Substitutions in a nanobody against thymidylate synthase, compared by predicted binding

The target is thymidylate synthase from Pseudomonadota; the sequence shown may be one domain of it.

Target sequence: MGQVELRLSDCVRIARDVMARQVGEDVVMLDLARGDYFGLDSVGARVWQLMGEGKTLAEVCNVMMQEYEVSRETIEHDVTMLAEELAARGLIIPG

Starting nanobody sequence: EVQLAESGGGLVEPGGSLRLSCAASGRPISEYTLGWGRQAPGKQRELVATISRGGLIKYVDSVKGRFTISRDNAKNTVYLQMNSLKPEDTAVYYCNARLRNLDEPPSDSWGQGTQVTVSS

In silico complex, binder last:
């Protein structure tokens, strides 16, 4: 099993076995396949929503820069890192 | 487990400024999304400022431009600079730490609060 590497031009899909619920501006997630329970803060929750709409990671960054005061370098790093962490845990699927 | 202790509240005239501090112990704040909430009498507590682990900041509209949240991971402390204070800002202010990662169940920690009163 190799490391999942995601490019800014990539899209992702939310895994079928993940239940997500908005709690305030945050998201709480249950990974049904593993029985694990997680949370995303408001930044991660917004990224999650945009990925679920089928945007590329670059498009997600564009939207985030419209909504937050953040440099391109910072948001590209943060979005890519979050996406890779989600993919490594099977919560999103590249492609 | 993180413990949070707020300080810096007080009585101030409209237009004045206060700086709130929140000292954390037990666990590094670098692991947390941090915020400040407030609860006015008879109202629900609301988060008014948040700062992510990566430094992304969000404010509610009523405080935008007047309040500034910051974090100092080395001192394990989070701050709220409150300028141009209005009577409507009168509330108990609470420091908030939210554990939101992919390795642990989500959890919230709140301090005991510090009173801010804006009155002439």
């Amino acid at each position: 099993m190799g490391q999942v590497e995601l490019r800014l031009s990539d899209c992702v899909r939310i895994a079928r076995d993940v239940m997500a619920r908005q709690v305030g501006e945050d998201v709480v997630m249950l990974d049904l396949a593993r029985g694990d329970y997680f949370g995303l803060d408001s930044v991660g929750a917004r990224v999650w929503q945009l990925m679920g709409e089928g945007k590329t990671l670059a498009e997600v960054c564009n939207v985030m820069m419209q909504e937050y005061e953040v440099s391109r370098e910072t948001i590209e790093h943060d979005v890519t890192m979050l996406a890779e962490e989600l993919a490594a845990r099977g919560l999103i699927i590249p492609g | 487990e993180v413990q949070l202790a707020e300080s810096g509240g007080g009585l101030v005239e409209p237009g004045g400024s206060l700086r709130l501090s929140c000292a954390a112990s037990g666990r590094p704040i670098s692991e947390y999304t941090l915020g400040w909430g407030r609860q006015a009498p008879g109202k629900q507590r609301e988060l008014v400022a948040t700062i992510s682990r990566g430094g992304l900041i969000k404010y509610v509209d009523s405080v935008k431009g007047r309040f500034t949240i910051s974090r100092d991971n080395a001192k394990n402390t989070v701050y709220l600079q409150m300028n141009s204070l209005k009577p409507e800002d009168t509330a108990v202010y609470y420091c908030n730490a939210r554990l939101r990662n992919l390795d642990e169940p989500p959890s919230d920690s709140w301090g005991q609060g510090t009173q801010v009163t804006v009155s002439s």

Residues are numbered sequentially along each chain, not by an antibody scheme. Every structure and every binding outcome described here is computed from models, not measured, and should be read as a prediction.

The first mutant combines two substitutions in the starting nanobody, which serves as the first parent: G to M at position 54, in CDR2, and R to H at position 98, in CDR3. G54 makes only marginal contact with target D78, on a helix, while R98 forms a salt bridge with target D26, on a strand. The G54M, R98H mutant is predicted to behave as an improved binder, and it becomes the new parent. M54 now rests against D78, and H98 keeps hold of D26 through a hydrogen bond and direct packing. Elsewhere, binder residues I57 and Y59 gain contacts with target E69, while T33, L102 and P105 each lose one. The longer side chain at position 54 probably helps fill space that glycine leaves open, but the two substitutions are not separated here.

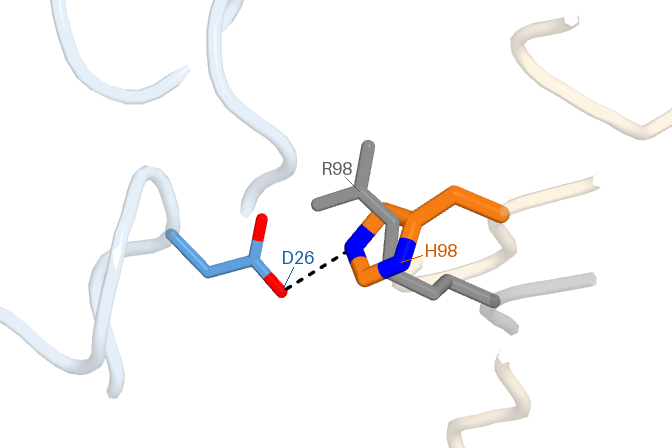
Close-up of R98H with target residue D26; the old side chain is gray, the new one orange and the target blue. In every panel, a dashed line is a polar contact in that particular model; the text follows the consensus of the predictions, so the two can differ.

The next mutant carries I to M at position 57, in CDR2. I57 pairs backbone to backbone with target E69, in a loop, and its side chain lies against the same residue. Set against the parent, mutant I57M is predicted to be worse, so the parent stays. M57 shows the same hydrogen bond and the same packing as I57, so the listed contacts do not explain the loss.

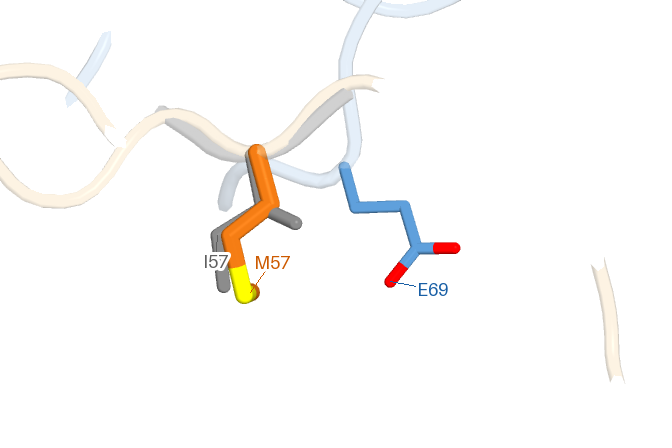
Close-up of I57M with target residue E69.

Two substitutions follow together: I to V at position 57, and N to D at position 101, in CDR3. I57 has the E69 contacts just described, and N101 only grazes target G39. Bearing the I57V and N101D substitutions, the binder is predicted to bind the target more strongly, and this mutant becomes the parent. V57 keeps the backbone hydrogen bond with E69, though its side-chain packing is no longer evident, and D101 still only grazes G39. Nothing in these contacts accounts for the gain, and it cannot be assigned to either substitution.

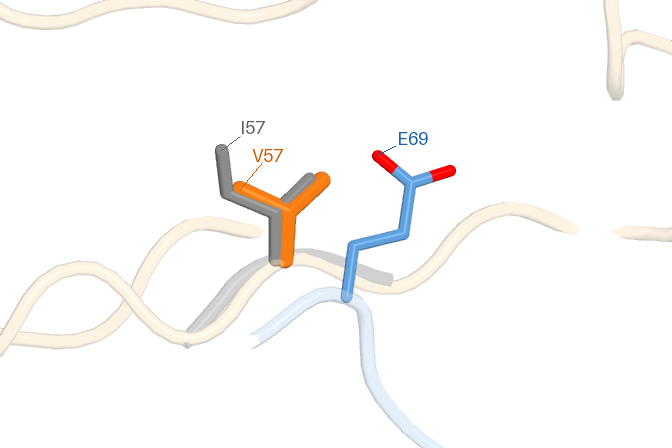
Close-up of I57V with target residue E69.

Another pair joins Y to L at position 59, in CDR2, with R to Q at position 100, in CDR3. Y59 lies against target E69. R100 forms a salt bridge with target D26, packs along D26, G39, L40 and D41, and pairs with D41 through its backbone. Introduced into the binder, Y59L and R100Q give a predicted affinity that is severely compromised, and the parent is retained. The model does not settle on a reliable placement for this mutant, so its new contacts cannot be described. Glutamine has no charge with which to replace the salt bridge to D26, a likely contributor, although the Y59L change is also present.

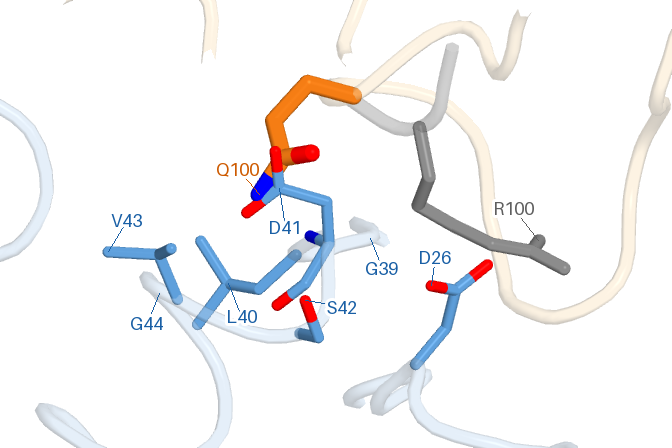
Close-up of R100Q, laid onto the earlier design's pose, with target residues D26, G39, L40, D41, S42, V43 and G44.

The next mutant changes neighbouring CDR3 residues, L to F at position 102 and D to L at position 103. L102 packs against target L40, E85 and R89 and forms a backbone hydrogen bond with G39; D103 forms a salt bridge with R89, on a helix. The L102F, D103L mutant is predicted to behave as a badly compromised binder, and it is not carried forward. F102 keeps the contacts of L102 and adds F38, which L103 also touches. What disappears is the salt bridge to R89, since leucine is uncharged; this plausibly matters, but the pair does not isolate it.

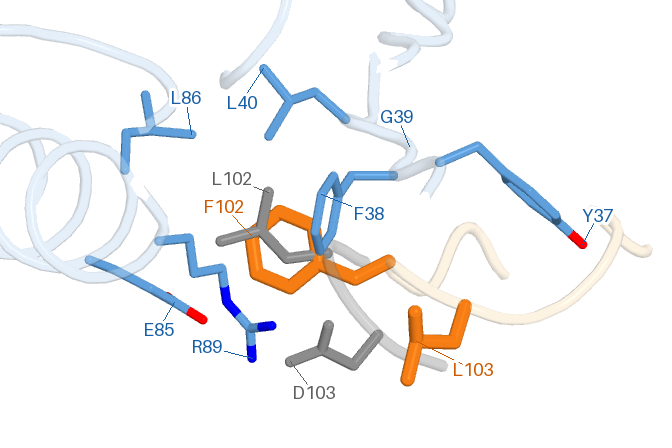
Close-up of L102F and D103L with target residues Y37, F38, G39, L40, E85, L86 and R89.

D to L at position 103 appears again, this time with G to L at position 55, in CDR2. D103 still bridges to target R89, and G55 comes only slightly into contact with E69. Set against the parent, mutant G55L, D103L is predicted to be far worse, and the parent is unchanged. No dependable arrangement emerges for either new leucine. Loss of the negative charge facing R89 is again a reasonable suspect, with any effect of the bulkier residue at position 55 left unresolved.

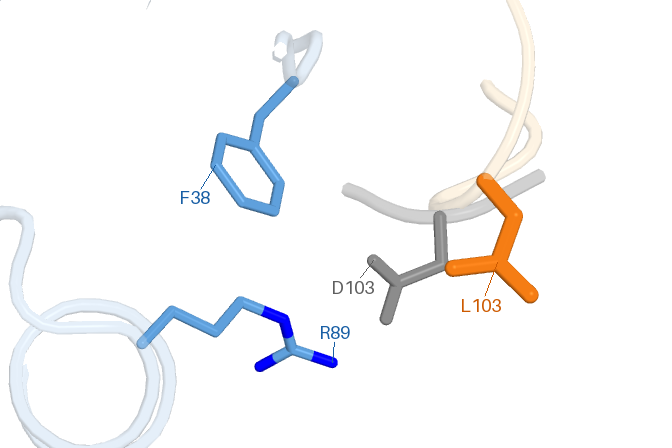
Close-up of D103L, laid onto the earlier design's pose, with target residues F38 and R89.

A single substitution follows, D to H at position 101. D101, introduced earlier, makes only slight contact with target G39. Bearing the D101H substitution, the binder is predicted to bind the target more strongly, and this mutant becomes the parent. H101 forms a hydrogen bond to target E85, on a helix. Replacing an acidic side chain with histidine probably suits a site beside another acid, since it removes a like charge and allows this polar contact.

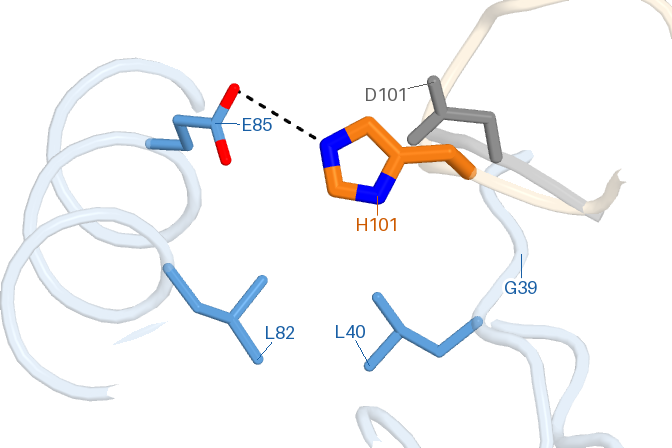
Close-up of D101H with target residues G39, L40, L82 and E85.

The next mutant pairs V to A at position 57 with R to P at position 100. V57 pairs with target E69 through its backbone and packs against it; R100 has its salt bridge to D26, its packing along the D26, G39, L40 and D41 surface, and its backbone bond with D41. Introduced into the binder, V57A and R100P give a predicted affinity that is severely compromised, so the parent stays in place. The mutant's pose is too uncertain to yield new contacts. Proline cannot supply the positive charge of arginine, which may explain much of the loss, but the smaller alanine was introduced at the same time.

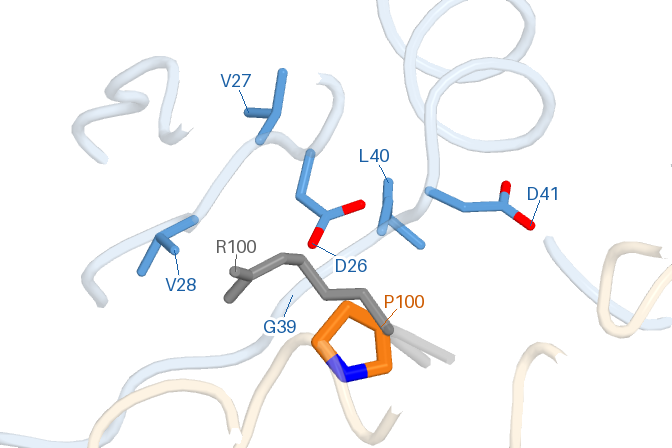
Close-up of R100P with target residues D26, V27, V28, G39, L40 and D41.

Two CDR3 histidines are then replaced together: H to R at position 98, which restores the starting residue, and H to N at position 101. H98 hydrogen-bonds to and packs against target D26, and H101 hydrogen-bonds to E85. The H98R, H101N mutant is predicted to behave as a badly compromised binder, and the parent remains. R98 regains a salt bridge with D26, but N101 only brushes F38 and G39. Binder residues V57 and Y59 lose their contacts with E69, while T33 and L102 gain some packing. The lost polar contact with E85 may contribute, and the recovered salt bridge evidently does not make up for the combined changes.

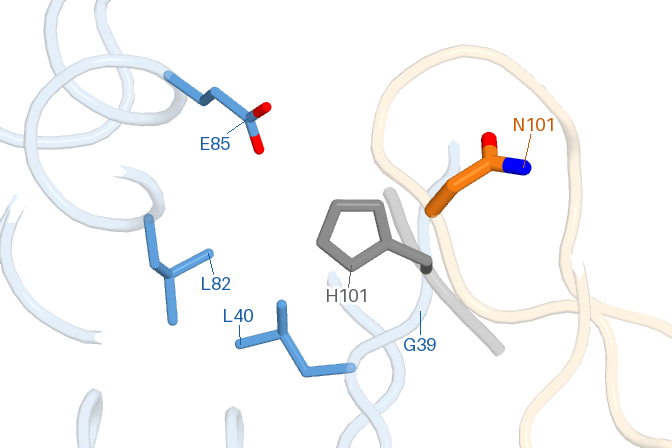
Close-up of H101N with target residues G39, L40, L82 and E85.

L to S at position 102 is tested alone. L102 packs against target L40, E85 and R89 and shares a backbone hydrogen bond with G39. Set against the parent, mutant L102S is predicted to be far worse, and it is set aside. Its placement is not reliable enough to read contacts from. Serine is smaller and more polar than leucine, so a loss of hydrophobic packing is the likely reason.

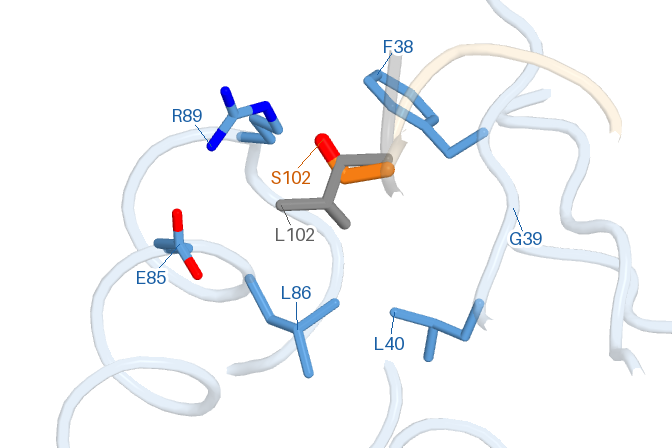
Close-up of L102S, laid onto the earlier design's pose, with target residues F38, G39, L40, E85, L86 and R89.

D to F at position 103 is also tested alone. D103 forms its salt bridge with target R89 and packs against F38. Bearing the D103F substitution, the binder is predicted to bind the target far less strongly, and the parent holds. The model gives no trustworthy position for F103. Phenylalanine is aromatic but uncharged, so the probable cost is the lost charge pairing with R89.

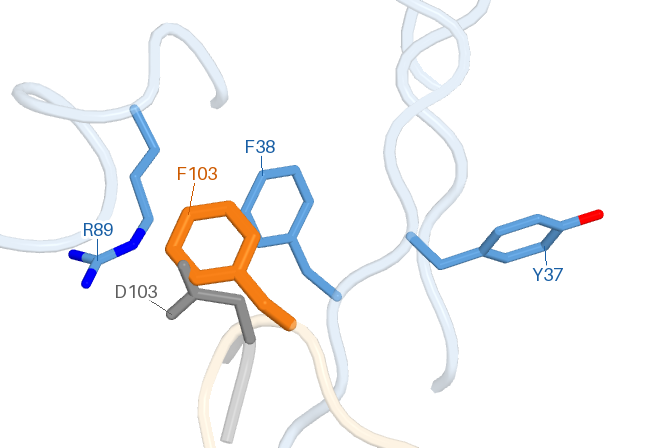
Close-up of D103F, laid onto the earlier design's pose, with target residues Y37, F38 and R89.

The next mutant carries H to R at position 101, where the parent histidine hydrogen-bonds to target E85. Introduced into the binder, H101R gives a predicted affinity that is compromised, and the parent is kept. Despite its positive charge, R101 shows no contact with E85 and only skims G39. L102 gains packing against F38 and L86, but R100 loses its backbone bond with D41. The likely reason is that the contact with E85 goes without a comparable one from the new side chain.

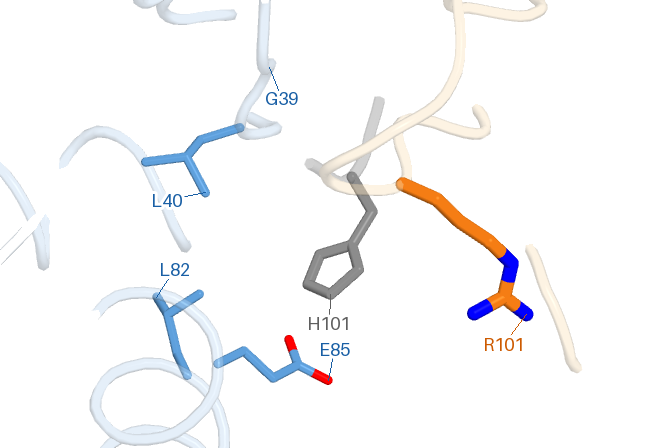
Close-up of H101R with target residues G39, L40, L82 and E85.

Another mutant combines M to K at position 54 with L to P at position 102. M54 packs against target D78; L102 has its contacts with L40, E85 and R89 and its backbone bond with G39. The M54K, L102P mutant is predicted to behave as a badly compromised binder, and the parent is unchanged. K54 gains a salt bridge with D78. P102 keeps the backbone bond but touches F38 in place of the three residues leucine packed against. The hydrogen bonds from T33 and R100 to D41, and from H101 to E85, also vanish. The reduced packing at position 102 probably outweighs the new charge pair, though the two substitutions are not separated.

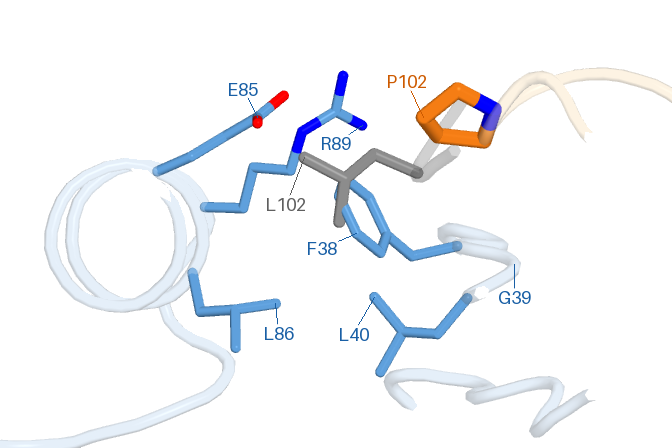
Close-up of L102P with target residues F38, G39, L40, E85, L86 and R89.

Two CDR2 substitutions follow, V to R at position 57 and Y to G at position 59. Both parent residues pack against target E69, and V57 also pairs with it through the backbone. Set against the parent, mutant V57R, Y59G is predicted to be equivalent, and the parent is retained. R57 keeps the contacts of valine and adds a salt bridge with E69, while G59 has no lasting contact with the target. The new charge pairing may offset the lost tyrosine contact.

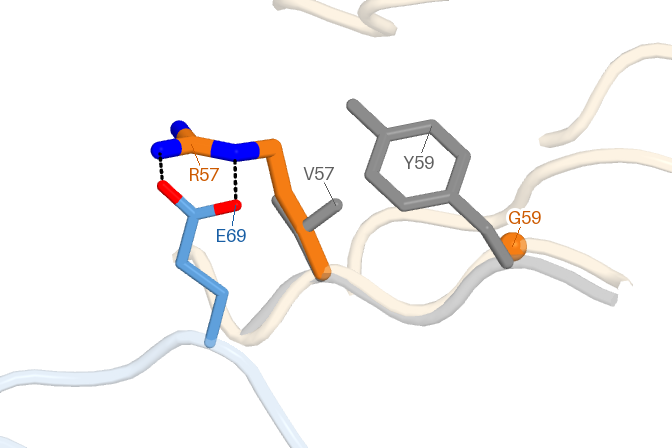
Close-up of V57R and Y59G with target residue E69.

R to K at position 100 is a single, charge-preserving substitution. R100 bridges to target D26, packs along D26, G39, L40 and D41, and pairs with D41 through its backbone. Bearing the R100K substitution, the binder is predicted to bind the target far less strongly, and the parent stays. No settled pose is available for K100. Positive charge alone therefore appears insufficient here; lysine's different size and shape may not reproduce arginine's wider set of contacts.

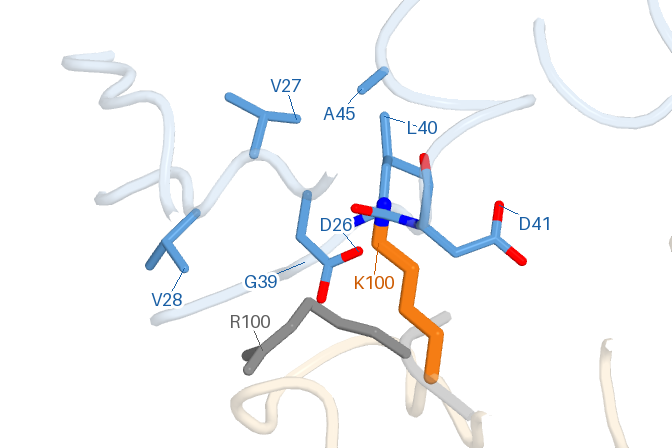
Close-up of R100K, laid onto the earlier design's pose, with target residues D26, V27, V28, G39, L40, D41 and A45.

H to W at position 101 replaces the histidine that hydrogen-bonds to target E85. Introduced into the binder, H101W gives a predicted affinity that is conserved, and the parent is not replaced. W101 packs against L40 and L82 instead. R100 gains contact with V28, while L102 no longer packs against L40. The large aromatic side chain may compensate for the lost hydrogen bond through hydrophobic contact.

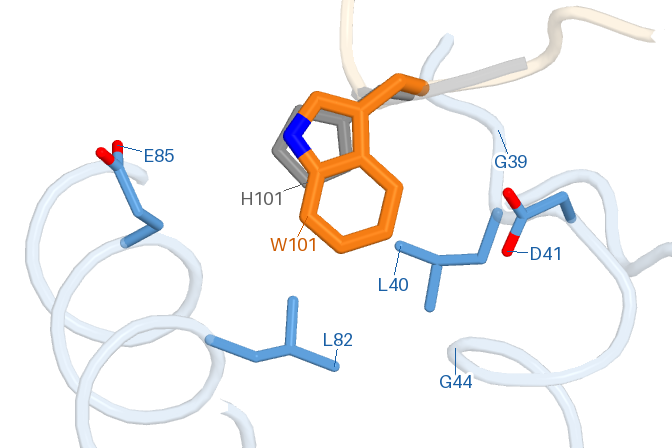
Close-up of H101W with target residues G39, L40, D41, G44, L82 and E85.

The best design overall is the mutant that introduced H101. Relative to the starting nanobody it carries G54M, I57V, R98H and N101H, and it is predicted to bind far more strongly.

Final nanobody sequence: EVQLAESGGGLVEPGGSLRLSCAASGRPISEYTLGWGRQAPGKQRELVATISRMGLVKYVDSVKGRFTISRDNAKNTVYLQMNSLKPEDTAVYYCNAHLRHLDEPPSDSWGQGTQVTVSS

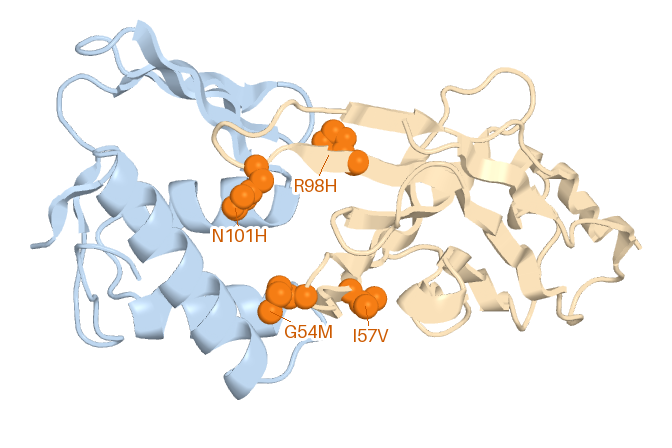
The whole final complex, with the target pale blue, the binder pale orange and the side chains that differ from the start shown as orange spheres.

The predictions favor a binder whose CDR3 matches the target's mix of charged and hydrophobic surface. Position 100 needs arginine, facing D26 and the strand through D41; even lysine is predicted to fail there. Position 103 needs an acid to pair with R89, and hydrophobic replacements are best avoided. Position 102 favors leucine, set against L40, E85 and R89; serine is strongly disfavored, and proline and phenylalanine appear only in losing pairs. At position 101, histidine near E85 or a large aromatic such as tryptophan is favored over arginine or aspartate.

The evidence is less direct elsewhere. Histidine at position 98, facing D26, and methionine at position 54, beside D78, arrive together in an improved mutant, so their separate value is unknown. At position 57, beside E69, valine is favored and methionine is not, while arginine is tolerated when paired with Y59G. That pair also suggests that tyrosine at position 59 is dispensable in some contexts. Binder residues T33, L56 and K58 contact D41, the V43, Y68 and V70 patch, and Y68 respectively, but no substitution tests them, so keeping them is the cautious choice.